Redesigning a nanobody against an acyl carrier protein

The target is an acyl carrier protein from Rhabditomorpha, and the binder is a nanobody. Residues are numbered in sequence along each chain.

Target sequence: MVEDKLRRLTTFFTSKSFDEIDMGFSLENDINVDRGYFLEMMAGALTYHFGIETEASALEGFSTLQDIADYIASHQ

Starting nanobody: DVQLVESGGGSVQAGGSLRLSCAASGRTENIIAAAWFRQAPGKEREFVVAILLSTGVTSYADSVKGRFTISVDNAKDTVYLQMNSLKPEDTAVYYCAAIVYEPERDGLRTYWGLGTQVTVSS

In silico complex, binder last:
């Protein structure tokens, strides 16, 4: 499931617990790491794991983890 | 199924350096990212650094930026943590972790090492 994968990647990159991370999880506040680095990590995962060529700049306008899931769904 | 074994921990004086190693075995080709976490006595486990293996992109906790460096052997089986300018507050058990794609269930799973002790004396 894309949602599960995104939550597990986010858990891994931020050290927040899996239970703290739902699809409404904010990418702008309280992410425990630099936002720019998080977006680069996530863009790499989208490119190499999901097969969706993604630059971190494409994610800069996103506010929540659900926005990333919607992006993946629209590019499948 | 991935197995992670840390080594290189030990005792040093403040200002010193240590290099931790994390040897990976098993289905290592499915590792997406590797990370180091640490846990000090009486504290929650905390994130130190992660690296995305496909790109080499890294993310460091603010408390270690400029002092710690993660790297990967090109053979892809070993992850390193170079720790410089060590402080007593860096004293902790350091854990290697990897997030792995498991194609049989189309899911991700995190595997952990058993940890290696780092002690920094003032």
């Amino acid at each position: 499931m894309v949602e599960d994968k995104l939550r597990r990647l986010t858990t891994f990159f931020t050290s927040k617990s899996f239970d703290e991370i739902d699809m409404g999880f904010s990418l702008e506040n309280d992410i425990n790491v630099d936002r720019g680095y998080f977006l680069e990590m996530m863009a790499g995962a989208l490119t190499y794991h999901f097969g969706i060529e993604t630059e971190a700049s494409a994610l800069e306008g996103f506010s929540t983890l659900q926005d990333i899931a919607d992006y993946i769904a629209s590019h499948q | 199924d991935v197995q992670l074994v840390e080594s290189g921990g030990g005792s040093v004086q403040a200002g010193g350096s240590l290099r931790l190693s994390c040897a990976a075995s098993g289905r290592t080709e499915n590792i997406i990212a590797a990370a180091w976490f640490r846990q000090a006595p009486g504290k929650e486990r905390e994130f130190v650094v992660a690296i995305l293996l496909s790109t080499g992109v890294t993310s460091y906790a603010d408390s270690v930026k400029g002092r710690f460096t993660i790297s990967v052997d090109n053979a892809k089986d070993t992850v390193y943590l170079q720790m410089n300018s060590l402080k007593p507050e860096d004293t902790a058990v350091y854990y290697c972790a990897a997030i792995v794609y498991e194609p049989e269930r189309d899911g991700l799973r995190t595997y952990w090492g058993l940890g290696t002790q780092v002690t920094v004396s003032s």

Every structure and every change in affinity described here is a computer prediction; no binding has been measured.

The first design carries two substitutions, Ala35→Arg in CDR1 and Gly107→Asp in CDR3. In the starting nanobody, Ala35 packs against the target's Phe12, while Gly107 only grazes the target's Lys5. With both changes in place, predicted affinity falls sharply, and the starting nanobody remains the best design so far. The model no longer settles on a reliable placement for the complex, so there are no new contacts to read. A likely reason is that a long, charged arginine replaces a small, nonpolar side chain facing an aromatic ring, although the aspartate may also contribute.

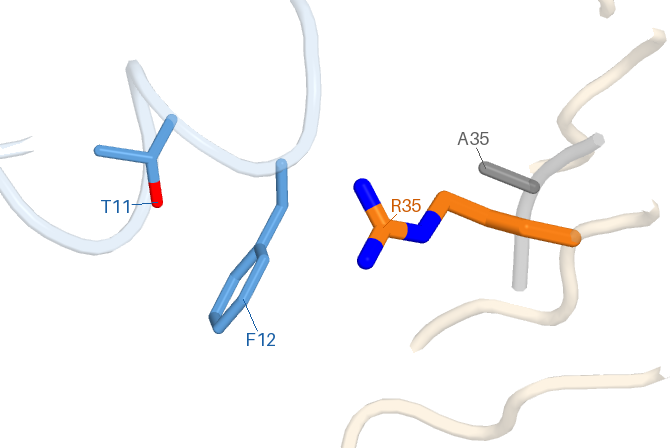
Ala35→Arg near the target's Thr11 and Phe12, with the old side chain in gray, the new one in orange and the target's residues in blue. These views use one predicted model apiece and draw its polar contacts as dashes; a bond that most other predictions lack is treated as absent in the text.

The next design changes two neighbors in CDR3, Leu108→Trp and Arg109→Lys. Leu108 packs against the target's Lys5, Arg8 and Leu9; Arg109 has no steady contact with the target. This time predicted affinity rises, and both substitutions are carried forward. Trp108 now packs on Lys5, His49 and Phe50 of the target, and its backbone hydrogen-bonds to Arg8. Lys109 lightly touches Arg8. The broad aromatic ring of tryptophan probably suits a surface that includes His49 and Phe50, but the pair was changed together, so the gain can't yet be assigned to either one.

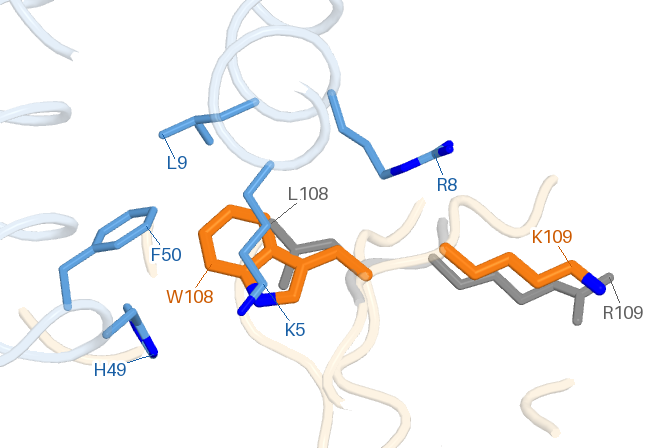
Leu108→Trp and Arg109→Lys, shown with the target's Lys5, Arg8, Leu9, His49 and Phe50.

Attention moves to CDR2, where Leu53→Trp is combined with Thr55→Gly. Leu53 makes no steady contact with the target, and Thr55 packs on the target's Tyr48. Predicted affinity stays about level, so neither substitution is kept. Trp53 still finds no steady partner, and Gly55, having no side chain, just brushes Tyr48. Nearby, the nanobody's Ser54 loses a hydrogen bond to His49, while Ala50 gains packing on Phe13 and Lys65 gains packing on Tyr37. These losses and gains may roughly cancel.

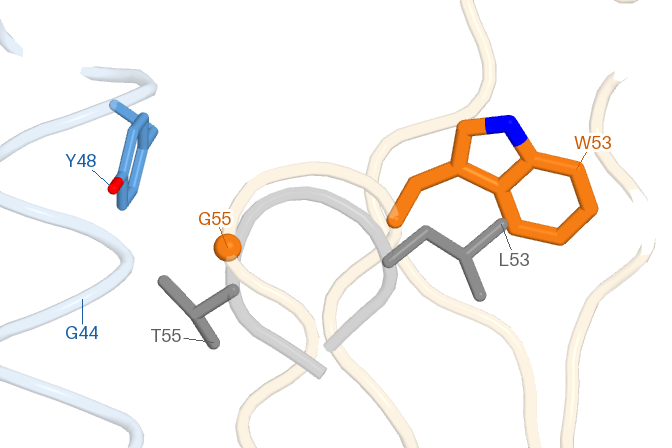
Thr55→Gly and Leu53→Trp, shown with the target's Gly44 and Tyr48.

The following design pairs Ser54→Glu in CDR2 with Trp108→Leu, which restores the original residue at position 108. In the best design so far, Ser54 packs on the target's Tyr48 and hydrogen-bonds to His49, while Trp108 makes the contacts described above. Predicted affinity drops a long way, and both substitutions are discarded. Glu54 still packs on Tyr48 but loses the hydrogen bond to His49. Leu108 reaches Lys5, Arg8, Leu9 and His49, but no longer packs on Phe50 or forms the backbone hydrogen bond to Arg8. Loss of the aromatic ring is a plausible cause, though the new glutamate clouds the comparison.

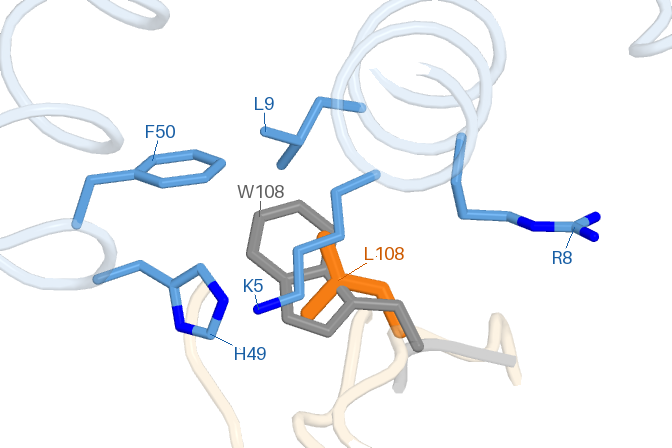
Trp108→Leu beside the target's Lys5, Arg8, Leu9, His49 and Phe50.

Next come Ile51→Val in CDR2 and Thr110→Asn in CDR3. Ile51 has only slight contact with the target's Met41, and Thr110 hydrogen-bonds to Arg8. Predicted affinity falls, and the best design so far is unchanged. Val51 touches Met41 as slightly as before. Asn110 even adds a hydrogen bond to Thr11 while keeping the one to Arg8, but the nanobody's Ile99 stops packing on Arg8. The contacts don't clearly explain the decline; the larger asparagine may simply fit less well than threonine.

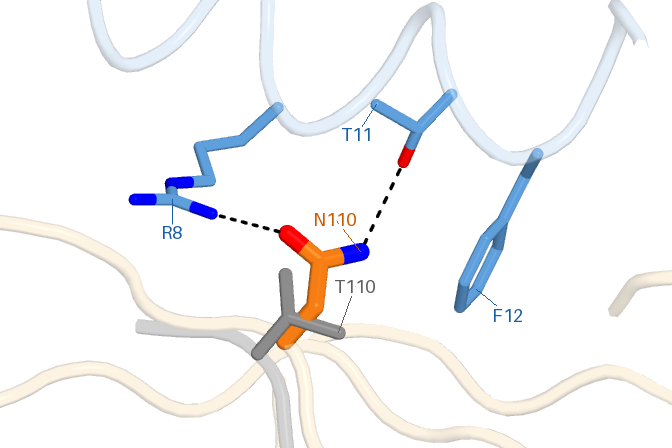
Thr110→Asn, shown with the target's Arg8, Thr11 and Phe12.

Position 55 returns with a large side chain, as Thr55→Tyr is joined by Lys109→Gln. Thr55 packs on the target's Tyr48, and Lys109 makes a faint contact with Arg8. The model again expects weaker binding: predicted affinity falls, and neither substitution is kept. Tyr55 packs on both Gly44 and Tyr48, more than threonine managed, while Gln109 touches Arg8 as faintly as lysine did. Added contact is therefore not enough here. The bulk of tyrosine may be unwelcome, but the loss of lysine's charge can't be ruled out.

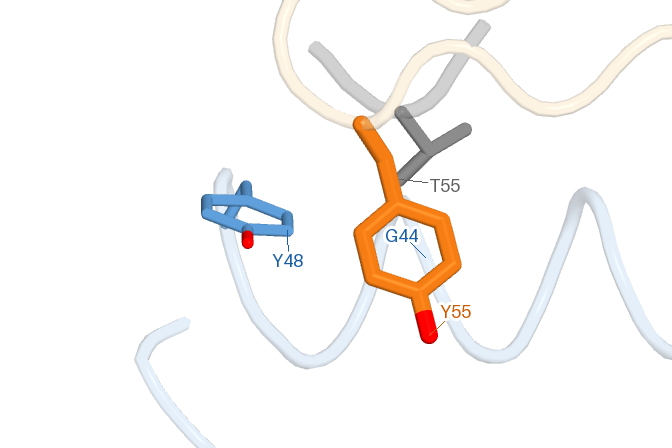
Thr55→Tyr, shown with the target's Gly44 and Tyr48.

Two small residues are then enlarged, with Ala33→Val in CDR1 and Thr110→Phe in CDR3. Ala33 packs on the target's Phe12, and Thr110 hydrogen-bonds to Arg8. The result is a steep fall in predicted affinity, so the best design so far stands. No dependable arrangement of the two proteins emerges, and the new contacts are unknown. Phenylalanine is much bulkier than threonine and can't replace its side-chain hydrogen bond, which probably hurts, but the effect of Val33 isn't separated from it.

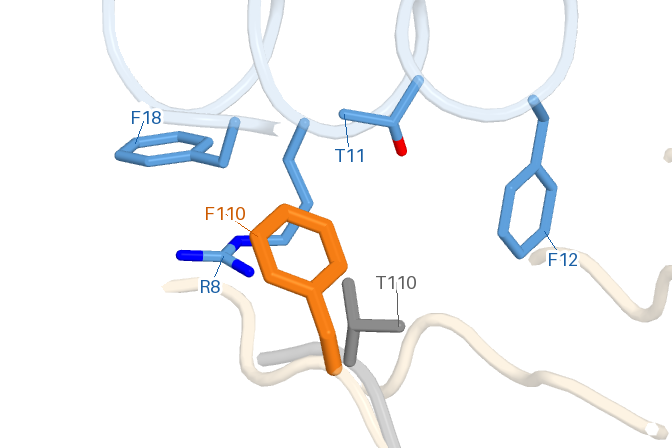
Thr110→Phe, with the variant laid onto the earlier design's pose beside the target's Arg8, Thr11, Phe12 and Phe18.

The same two regions are tested again with Thr55→Pro and Thr110→Ile. As before, Thr55 packs on the target's Tyr48 and Thr110 hydrogen-bonds to Arg8. Predicted affinity falls sharply once more, and both changes are dropped. Pro55 packs on Gly44 and Tyr48, and Ile110 packs on Arg8 and Phe12, but two hydrogen bonds disappear: the one from residue 110 to Arg8 and the one from Ser54 to His49. Exchanging a polar side chain for a purely greasy one at position 110 is a reasonable suspect, with proline a possible accomplice.

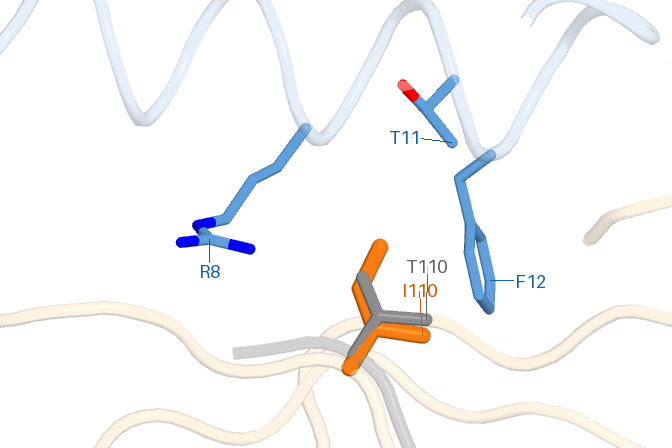
Thr110→Ile, shown with the target's Arg8, Thr11 and Phe12.

Tyr101→Asp and Gly107→Ile, both in CDR3, make up the next design. In the best design so far, Tyr101 has no steady contact with the target, and Gly107 just meets Lys5. Here predicted affinity rises, and both substitutions join Trp108 and Lys109 in the new best design. Asp101 remains without a steady contact, and Ile107 touches Lys5 no more firmly than glycine did. The one visible gain is next door, where Trp108 now also packs on Arg8. That is a thin explanation, and the two substitutions can't be credited separately.

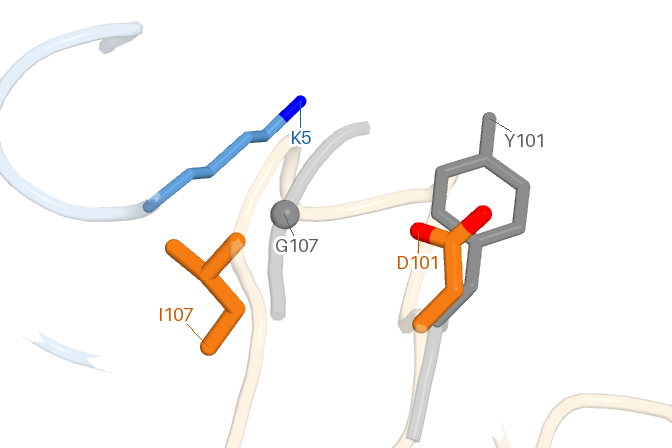
Gly107→Ile and Tyr101→Asp, shown with the target's Lys5.

Trp108→Leu is now tried alone. Trp108 currently packs on the target's Lys5, Arg8, His49 and Phe50, with a backbone hydrogen bond to Arg8. Predicted affinity falls sharply, so tryptophan stays. Leu108 keeps the backbone hydrogen bond and packs on Lys5, Arg8 and Leu9, but gives up His49 and Phe50. Hydrogen bonds from Ser54 to His49 and from Thr110 to Arg8 vanish too. With no other substitution present, the drop can be traced to position 108, probably because leucine lacks the large aromatic surface that covers His49 and Phe50.

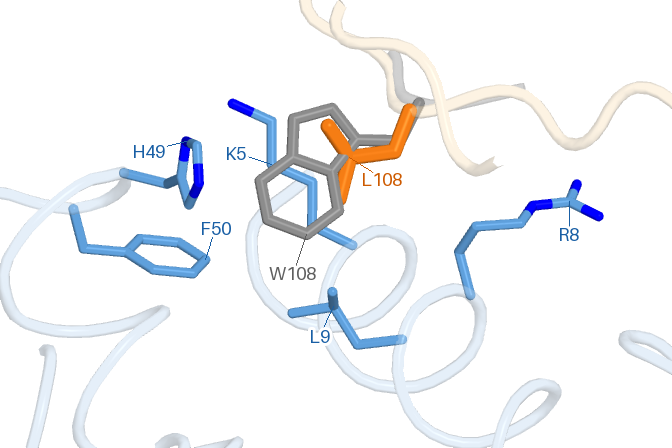
Trp108→Leu, tested alone, beside the target's Lys5, Arg8, Leu9, His49 and Phe50.

Another pair follows, Ile32→Ser in CDR1 and Thr110→Gln in CDR3. Ile32 packs on the target's His49, and Thr110 hydrogen-bonds to Arg8. Predicted affinity plunges, and the best design so far is retained. The model can't place this variant with any certainty, which leaves no contacts to compare. Serine offers much less nonpolar surface than isoleucine, and glutamine is longer than threonine; either change could be responsible.

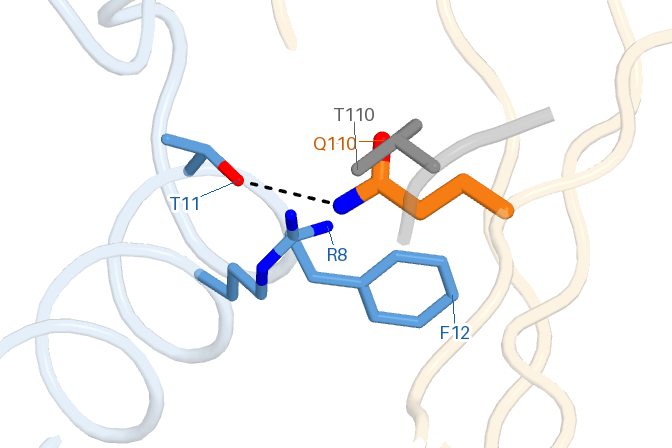
Thr110→Gln, shown with the target's Arg8, Thr11 and Phe12.

Thr55→Gly now appears without a partner. Thr55 still packs on the target's Tyr48. Predicted affinity rises, and Gly55 is carried forward. Its own contact with Tyr48 becomes slight, while Ala50 gains packing on Phe13 and Ser59 gains packing on Tyr37. Other contacts are lost, including those of Ala33 and Phe47 with Phe12. The benefit belongs to this substitution, but the contact changes point both ways. Perhaps the smaller residue lets its neighbors settle better.

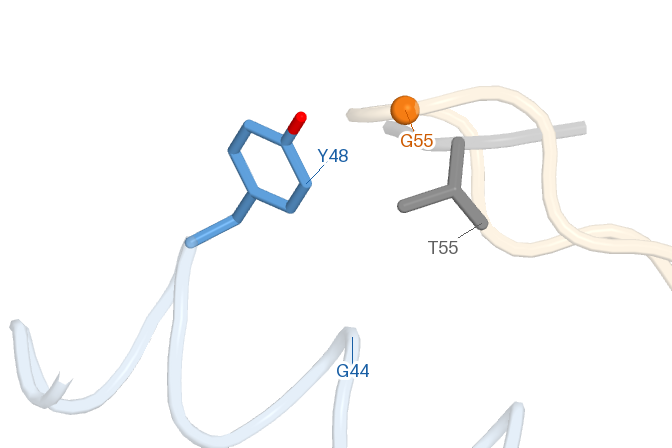
Thr55→Gly, tested alone, beside the target's Gly44 and Tyr48.

Ala50→Asp in CDR2 comes with Ala98→Val in CDR3. Ala50 packs on the target's Phe13, and Ala98 makes marginal contact with Phe12. The model predicts a large fall in affinity, and both substitutions are rejected. Asp50 lies against both Phe12 and Phe13, while Val98 has the same marginal contact as alanine. Pressing a negative charge against two aromatic, nonpolar side chains is likely unfavorable, though valine's share is unknown.

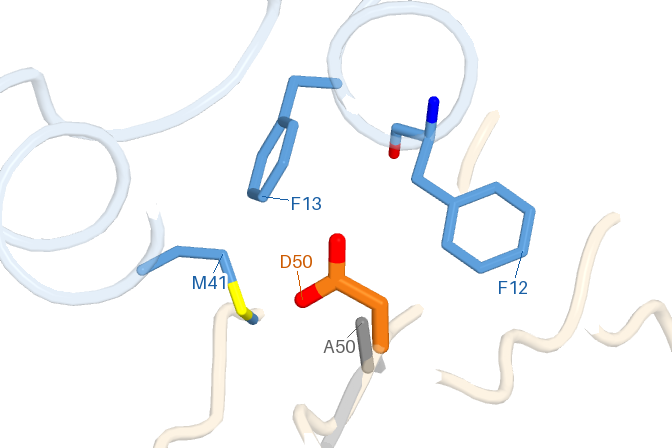
Ala50→Asp, shown with the target's Phe12, Phe13 and Met41.

In CDR2, Ser54→Arg is combined with Ser59→Asp. Ser54 packs on the target's Tyr48, and Ser59 packs on Tyr37. Predicted affinity is essentially unchanged, so the serines remain. Arg54 packs on Tyr48 and His49, and its side chain hydrogen-bonds to the backbone of Tyr48. Asp59 packs on Phe13, Val33 and Tyr37. The extra contacts bring no predicted benefit, perhaps because placing charged groups there carries its own cost.

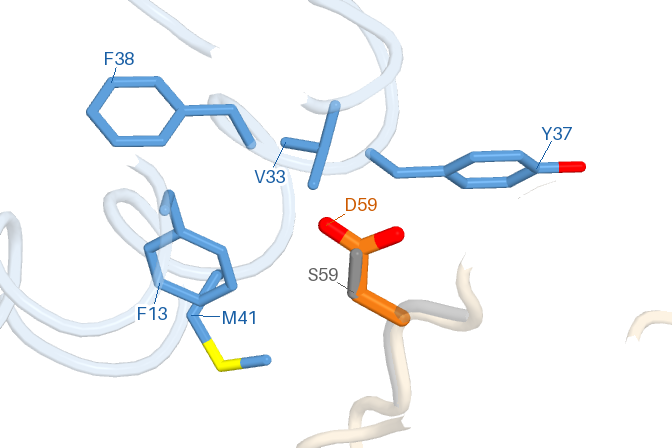
Ser59→Asp, shown with the target's Phe13, Val33, Tyr37, Phe38 and Met41.

Thr110→Val is a single substitution. Thr110 now has only light contact with the target's Arg8, Thr11 and Phe12. Predicted affinity falls sharply, and threonine is kept. Val110 actually packs more firmly on Arg8 and Phe12. Since valine is close to threonine in size but lacks its hydroxyl group, the loss of polarity is the likeliest reason.

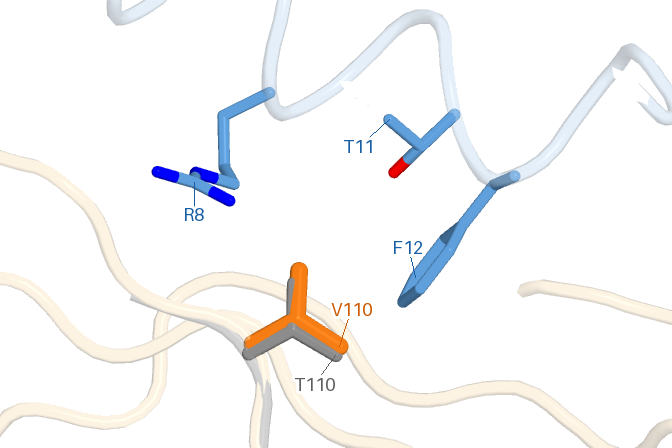
Thr110→Val, tested alone, beside the target's Arg8, Thr11 and Phe12.

The last design joins Ser59→Lys to Thr110→Ile. Ser59 packs on the target's Tyr37, and Thr110 has the same light contacts as before. Predicted affinity falls a long way, leaving the best design so far in place. Lys59 packs on Val33, Tyr37 and Met41, and Ile110 on Arg8 and Phe12. Meanwhile Phe47 loses Phe13 and Val33, and Trp108 exchanges Arg8 for Leu9. The nonpolar isoleucine is again a likely contributor, but lysine may be one as well.

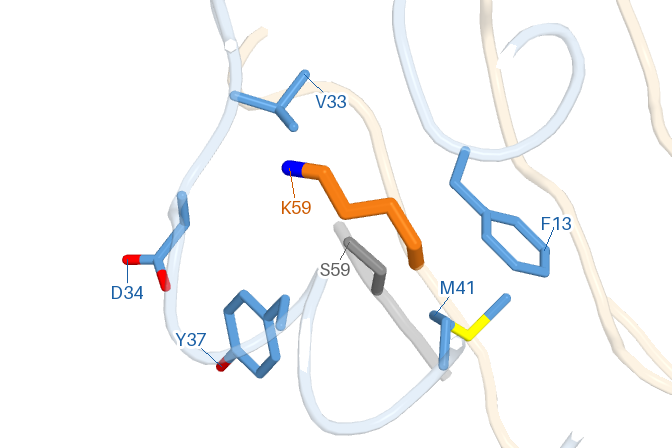
Ser59→Lys, shown with the target's Phe13, Val33, Asp34, Tyr37 and Met41.

The best design overall therefore carries Thr55→Gly, Tyr101→Asp, Gly107→Ile, Leu108→Trp and Arg109→Lys, and its predicted affinity is far above that of the starting nanobody.

Final nanobody: DVQLVESGGGSVQAGGSLRLSCAASGRTENIIAAAWFRQAPGKEREFVVAILLSGGVTSYADSVKGRFTISVDNAKDTVYLQMNSLKPEDTAVYYCAAIVDEPERDIWKTYWGLGTQVTVSS

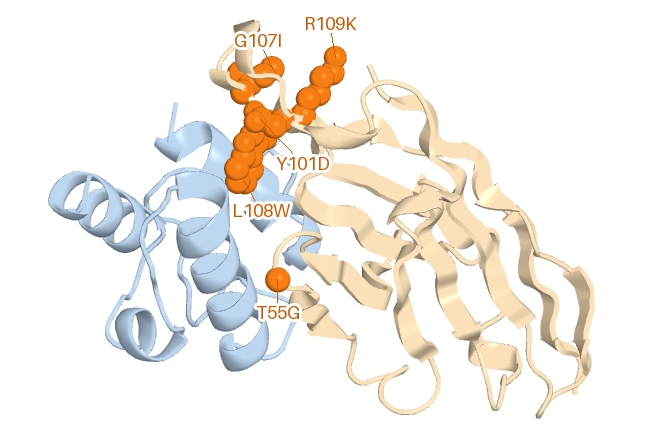
The whole final complex, with the target in pale blue, the nanobody in pale orange and the side chains that differ from the start as orange spheres.

Taken together, the predictions favor a binder that covers this target's nonpolar and aromatic surface while keeping a few polar contacts at its edge. Position 108 has the clearest preference: a large aromatic tryptophan over Lys5, Arg8, His49 and Phe50, since leucine alone there is costly. Position 110 favors threonine, small and polar. Valine alone is much worse, and designs with asparagine, glutamine, isoleucine or phenylalanine also fall, though each of those had a partner. Position 55 favors glycine, while tyrosine and proline appeared only in weaker pairs.

Around the target's Phe12 and Phe13, small nonpolar residues at positions 35 and 50 look worth keeping, alongside Phe37 and Phe47. Charge at 35 or 50 came with large losses, but never alone. Nonpolar Ile32, Leu52, Val57 and Ile99 cover His49, the Met41 and Gly44 region, and the Arg8 to Phe12 stretch, while Asp106 forms a salt bridge with Lys5. The value of Asp101, Ile107 and Lys109 is less certain, because they arrived in pairs and touch the target little or not at all. The predictions also warn against judging a substitution by contact alone: several side chains that touched more of the target were still expected to bind less well.